Interviewer: The target is a DUF3211 domain-containing protein from Sulfolobaceae, with the sequence MEEKIELLGDGFDEKLVAIFSDPNFLLPNLLGAINVDFKENDFRAEVPMSLLFGKGTYVIYGKIISSLNSVIYVINVAGYGPDKGGKIRIDLQKGKVTINVNLSIPIEPINGRVIKSRIKEFKNKANELIRLERIKRKI

The starting minibinder is SDEAKERYKRKMAEFDRRYDEVEDQRDEARQRHARGEITSEELRILERELEEMLERIQDEGLEVIREYLAEQSQ

The predicted pose of the binder on its target:
Amino acid sequence: MEEKIELLGDGFDEKLVAIFSDPNFLLPNLLGAINVDFKENDFRAEVPMSLLFGKGTYVIYGKIISSLNSVIYVINVAGYGPDKGGKIRIDLQKGKVTINVNLSIPIEPINGRVIKSRIKEFKNKANELIRLERIKRKI
Amino acid sequence: SDEAKERYKRKMAEFDRRYDEVEDQRDEARQRHARGEITSEELRILERELEEMLERIQDEGLEVIREYLAEQSQ
């Protein structure tokens, strides 16, 4: 699945790298992840989605690569080797954040719609979520 | 079989159509709220109901996938 969103905000700049490089912020709000663990540049989380015989979670894990104006999440799905996973790329510009989601996920005909809906929800709420996070972090 | 594959494609297209209909209703509800036509409480109730519908549609779509996979194992 592929999704791209753009967030516009007058106060957006490279300082948002601290927010978007935090998987405790991004993964729950963008993907609906729970039980997020983060150590150095490595993350692990659980994403609620459909399993073949009911509701459940998939474990995702990977690493975060940050630069001055971009953040990349390299994502793997536990138990699927190279067949599932992908990247989330966040580009930070003055006044604009661009998020590109490129993921291969299990049972994608169902779960792709679920993840797409969560990304759309994030787009609708993102400016408020970022505002609250900047206050919390005093940035 | 070609018949099972065509049946699967047809049922998944219906799943996609139903999913789109619920998503469109959610978008409309949010636009009505933004225009002041419904309250925030009314929006929360509508969104909960639409989410429950999406969960049922997801369960039905998953059953379509299970049926197709079972037919392929024959």

Designer: All structures and binding effects discussed here are computed, not measured.

Interviewer: What happens with p.Gln58Met and p.Arg66Glu, both in the binder's second helix?

Designer: The predicted effect is strongly negative. Met58 keeps glutamine's contact with target Ile110 but loses Val114. Arg66 lay against target Leu52 and Phe53, whereas the shorter, oppositely charged Glu66 reaches only Phe53. Either loss could matter, and the starting sequence remains the parent.

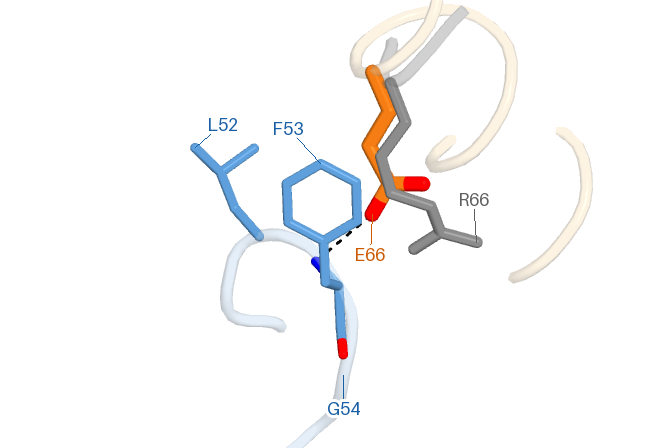
Binder p.Arg66Glu near target Leu52 and Phe53, with the old side chain gray, the new one orange and target residues blue. Here and below, any dashes link polar atoms that lie close in one sampled model; only those that persist from model to model count as bonds in the text.

Interviewer: How about p.Asp16Thr in the first helix, with p.Gln58Tyr?

Designer: That pair is predicted to diminish binding. Tyr58 adds hydrogen bonds to target Ser117 and the Arg113 backbone. However, Thr16 replaces a salt bridge to Arg113 with a hydrogen bond, and binder Asp20 loses its own bridge there. The lost charge pairing may outweigh the gains.

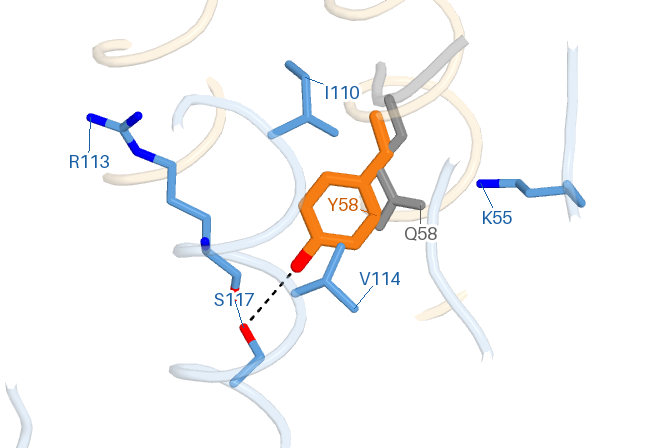
Binder p.Gln58Tyr beside target Ile110, Arg113, Val114 and Ser117.

Interviewer: And p.Phe15Val with p.Asp20Ala, both in the first helix?

Designer: They are computed to be highly unfavorable, and no reliable bound arrangement emerges. In the parent, Phe15 rests against target Ile110 and Arg113, while Asp20 pairs with that arginine's charge. Shrinking both plausibly removes nonpolar and electrostatic support together.

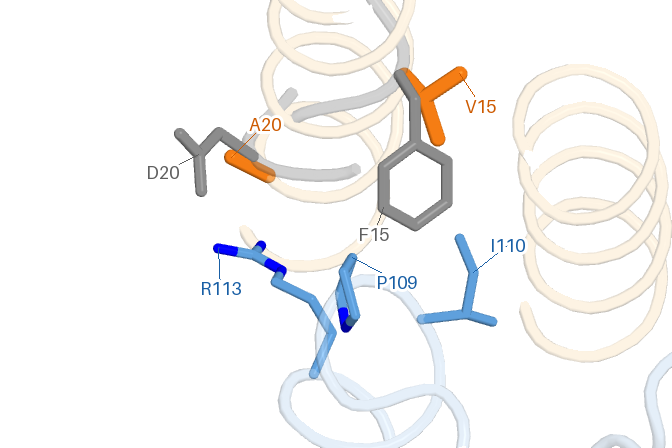
Binder p.Phe15Val and p.Asp20Ala with target Pro109, Ile110 and Arg113.

Interviewer: Farther along that helix, what do p.Glu23Asp and p.Arg30Tyr do?

Designer: They are predicted to boost binding, and this design becomes the parent. Asp23 keeps the hydrogen bond to target Ser117 and adds a salt bridge to Lys120. Tyr30 trades arginine's bridge with target Glu121 for hydrogen bonds to Glu121 and Lys125, lying against both and Asn124. A ring with a polar tip seems to suit these side chains, though either substitution could supply the gain.

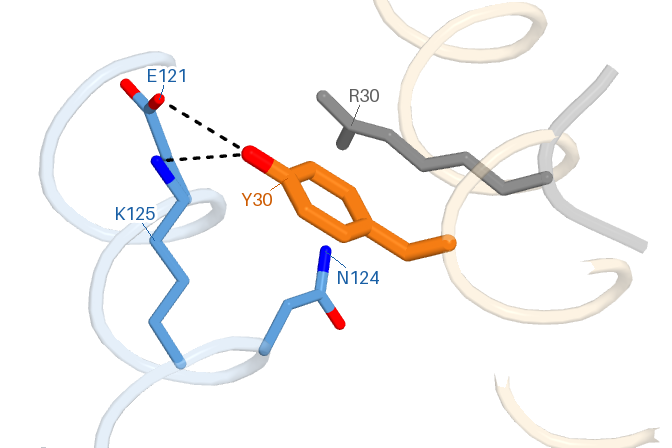
Binder p.Arg30Tyr beside target Glu121, Asn124 and Lys125.

Interviewer: What follows from p.Asp16Glu and p.Arg48Gln?

Designer: They are predicted to be tolerated, without an advantage, so the parent stays. Glu16 preserves aspartate's charge and its salt bridge to target Arg113. Binder position 48, in the second helix, makes no lasting target contact with either side chain.

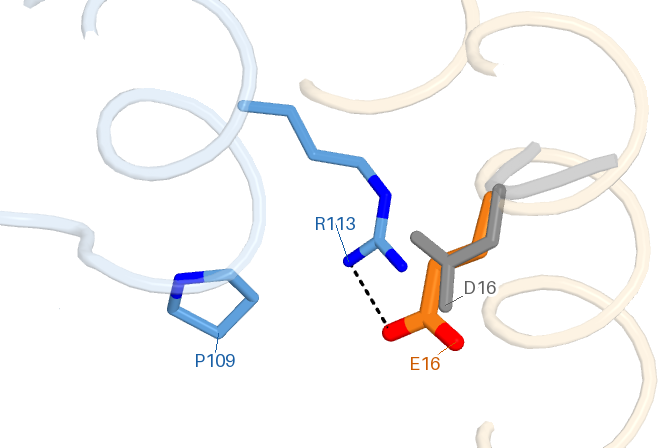
Binder p.Asp16Glu near target Pro109 and Arg113.

Interviewer: What about p.Arg26Lys with p.Gln58Asn?

Designer: The predicted effect is about neutral, and neither is kept. In the first helix, Lys26 retains the salt bridge to target Glu121 but lacks arginine's hydrogen bonds to Ser117. The shorter Asn58 still hydrogen-bonds to target Ser50, as glutamine does in this parent, while letting go of Val114.

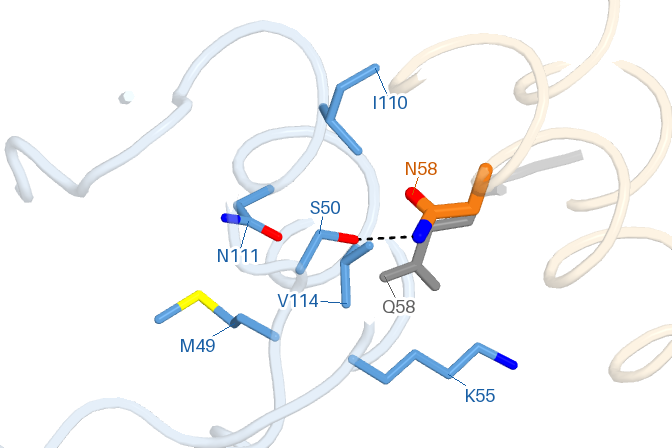
Binder p.Gln58Asn among target Ser50, Lys55, Ile110 and Val114.

Interviewer: Suppose p.Gln58Asn comes with p.Asp20His instead?

Designer: That is predicted to be severely damaging. Asn58 again bonds to target Ser50, but His20 only grazes target Arg113, where aspartate formed a salt bridge. Since Asn58 is tolerated in the previous design, losing the acid at position 20 is the likelier cause.

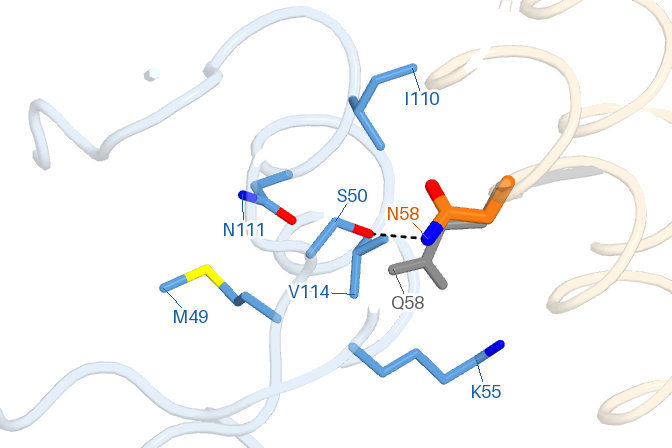
Binder p.Gln58Asn with target Ser50, Asn111 and Val114.

Interviewer: How does the design with p.Phe15Ile and p.Gly61Trp fare?

Designer: It is computed to be very unfavorable, with no dependable placement on the target. The parent's Gly61, in the second helix, just brushes target Ile110, which binder Phe15 also contacts. Tryptophan may crowd that spot, and isoleucine may be a poor replacement for the ring.

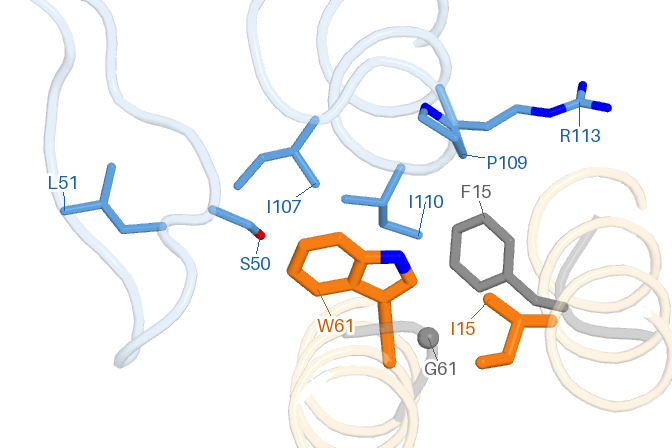
Binder p.Gly61Trp and p.Phe15Ile near target Ile107, Ile110 and Arg113.

Interviewer: What comes of p.Asp27Asn and p.Tyr30Asn in the first helix?

Designer: The predicted effect is negative. Asn27 loses aspartate's hydrogen bond to target Asn124. Asn30 still touches that residue but, unlike tyrosine, misses target Glu121 and Lys125, probably for lack of reach. Binder Asp23 and Asp24 also lose their salt bridges to target Lys120.

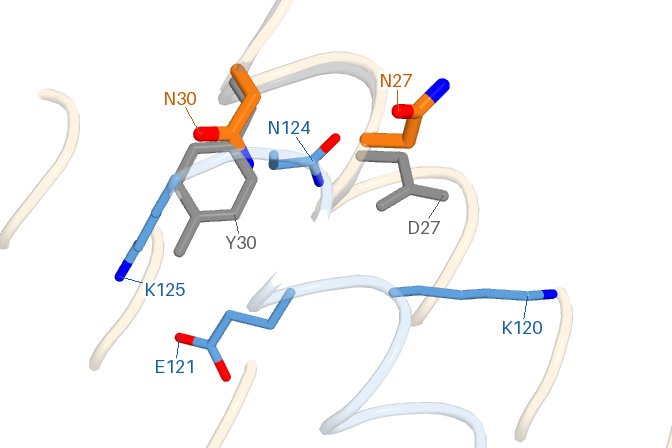
Binder p.Tyr30Asn and p.Asp27Asn beside target Lys120, Glu121, Asn124 and Lys125.

Interviewer: And p.Asp27Leu together with p.Gly61Trp?

Designer: They are predicted to diminish binding sharply, leaving the complex's geometry uncertain. Leucine's side chain cannot make Asp27's hydrogen bond to target Asn124. Still, both designs containing Trp61 lack a convincing fit, which suggests crowding near target Ile110 without isolating it.

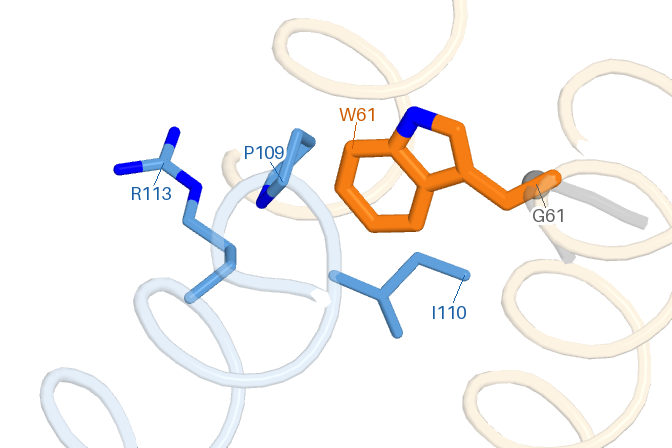
Binder p.Gly61Trp near target Pro109, Ile110 and Arg113.

Interviewer: What do p.Asp24Pro and p.Leu69Gln do, one in each helix?

Designer: The pair is computed to be unfavorable. Pro24 gives up the salt bridge to target Lys120 and may distort the first helix, since proline lacks a backbone amide hydrogen. The polar Gln69 scarcely reaches target Leu52, where leucine made a nonpolar contact.

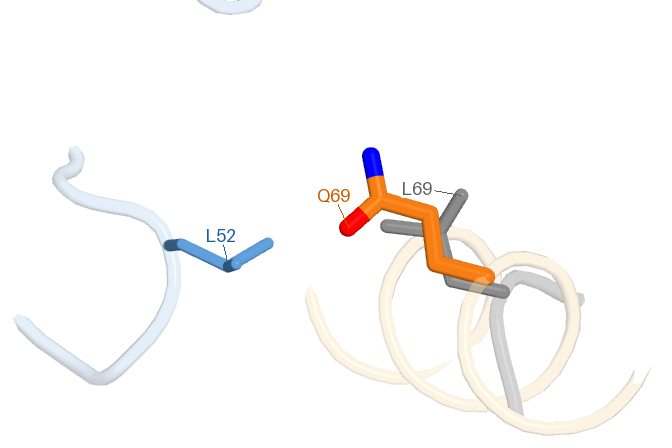
Binder p.Leu69Gln beside target Leu52.

Interviewer: How about p.Gln58Met with p.Arg66Trp?

Designer: A large negative effect is predicted. Met58 exchanges a hydrogen bond to target Ser50 for contact with Ile110. Trp66 preserves arginine's contacts with target Leu52 and Phe53 but lacks its charge, and binder Asp59 loses its bridge to target Lys55. These changes do not readily explain so large a drop.

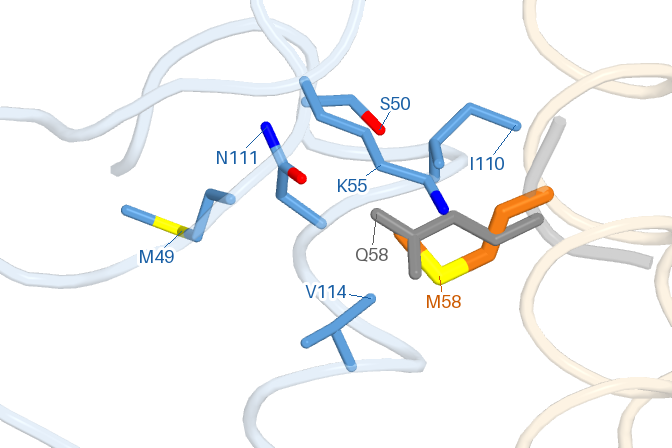
Binder p.Gln58Met among target Ser50, Lys55, Ile110 and Val114.

Interviewer: What happens with p.Tyr19Met and p.Ala34Arg in the first helix?

Designer: They are predicted to be advantageous, and both pass into the new parent. Met19 keeps tyrosine's contacts with target Arg113 and Val114, drops Ser117, and hydrogen-bonds to Arg113 through its own backbone. That arginine gains a salt bridge to binder Asp23 and loses one to Asp16. Position 34 has no stable target contact before or after, so flexible methionine may be letting Arg113 settle differently, but an indirect contribution from Arg34 remains possible.

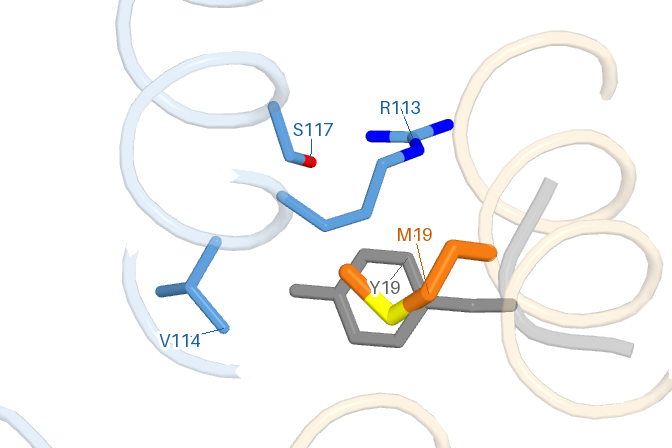
Binder p.Tyr19Met beside target Arg113, Val114 and Ser117.

Interviewer: On that parent, what about p.Asp27Ser and p.Ile65Val?

Designer: Predicted binding is essentially unchanged, so neither is adopted. Ser27 loses the hydrogen bond to target Asn124, suggesting that bond is dispensable. In the second helix, Val65 is smaller than isoleucine but still branched and nonpolar, and it maintains contact with target Ile110.

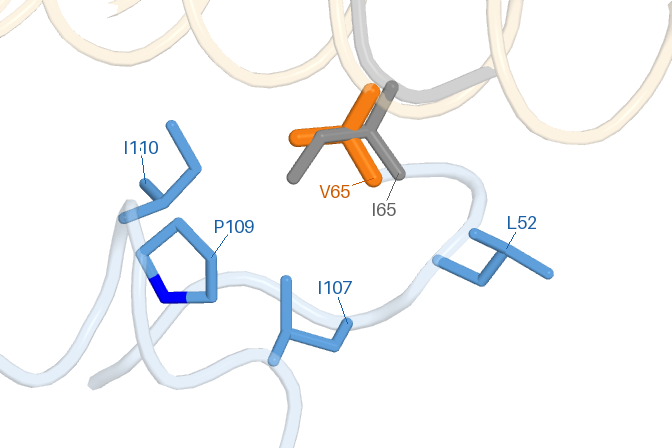
Binder p.Ile65Val near target Leu52, Ile107 and Ile110.

Interviewer: And p.Asp23Glu with p.Asp27Met?

Designer: This design is predicted to diminish binding. Glu23 bridges to target Arg113 and Lys120 but loses the hydrogen bond to Ser117, while Met27 touches target Asn124 without bonding to it. Binder Met19 also loses its bond to Arg113 and its contact with Val114. The longer acid may unsettle its neighbors, though Met27 could share responsibility.

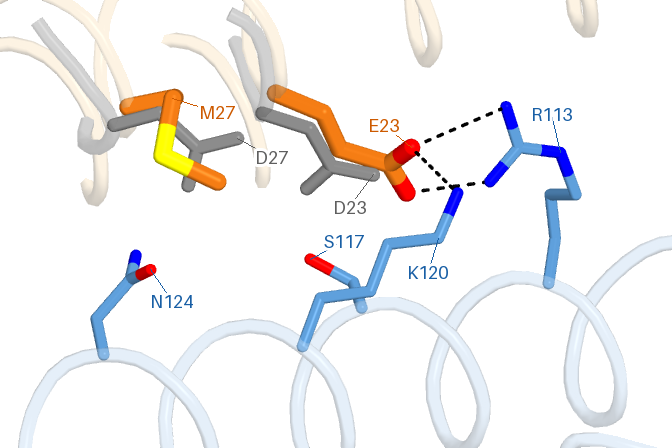
Binder p.Asp23Glu and p.Asp27Met with target Arg113, Ser117, Lys120 and Asn124.

Interviewer: What do p.Leu54Ile and p.Leu69Ser do in the second helix?

Designer: They are predicted to be tolerated, with no gain, and the parent stands. Either side chain at position 54 only skims target Ser117. Ser69 makes no persistent contact, but Leu69 hardly reaches target Leu52 in this parent, so there seems little to lose.

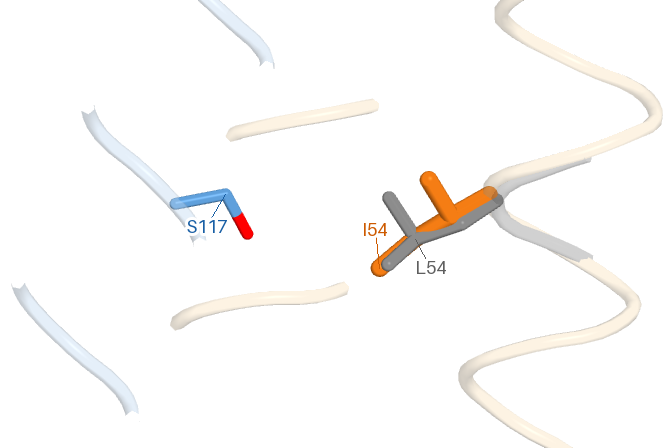
Binder p.Leu54Ile near target Ser117.

Interviewer: How do p.Phe15Met and p.Met19Ala fare?

Designer: They are computed to be strongly unfavorable. Met15 keeps contact with target Ile110 but loses Arg113. Ala19 still touches Arg113, yet loses the backbone hydrogen bond and the contact with target Val114. Binder Asp23 also sits less snugly against target Ser117 and Lys120, suggesting that the center of the interface loosens.

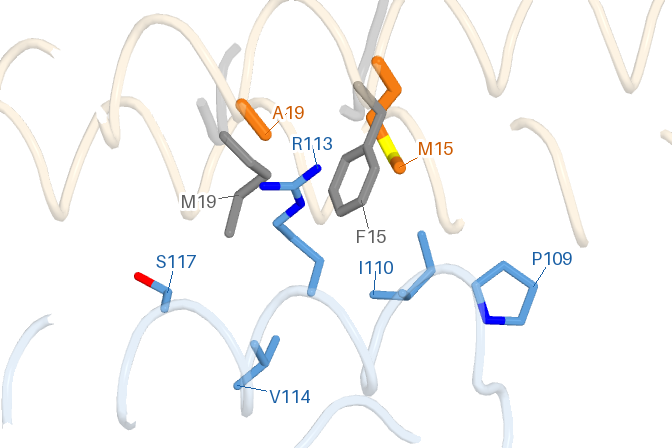
Binder p.Phe15Met and p.Met19Ala beside target Ile110, Arg113, Val114 and Ser117.

Interviewer: Which design comes out best overall?

Designer: The one carrying p.Tyr19Met, p.Glu23Asp, p.Arg30Tyr and p.Ala34Arg. It is predicted to bind better than the start, with a confidently modelled interface. Its sequence is SDEAKERYKRKMAEFDRRMDEVDDQRDEAYQRHRRGEITSEELRILERELEEMLERIQDEGLEVIREYLAEQSQ

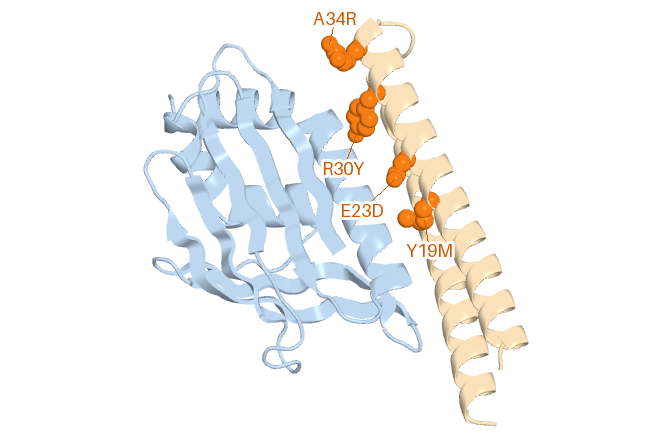
The final complex, with the target pale blue, the binder pale orange and side chains that differ from the start as orange spheres.

Interviewer: What does this target want from a binder?

Designer: The predictions favor nonpolar cover around target Ile110 and Val114, supplied by binder Met12, Phe15, Met19 and Ile65, with valine tolerated at 65. Alongside, they favor aspartates at binder positions 20 and 23, facing target Arg113 and, for Asp23, Ser117. Binder Tyr30 extends the interface to target Asn124 and Lys125, while Leu62 and Arg66 cover the target loop around Leu52. Positions 16, 26, 48 and 54 appear to accept modest substitutions.

The predictions argue against replacing binder Phe15, removing the acid at 20, placing tryptophan at 61 or proline at 24, and combining Met58 with the loss of Arg66. Because the substitutions come in pairs, each of these preferences remains an inference.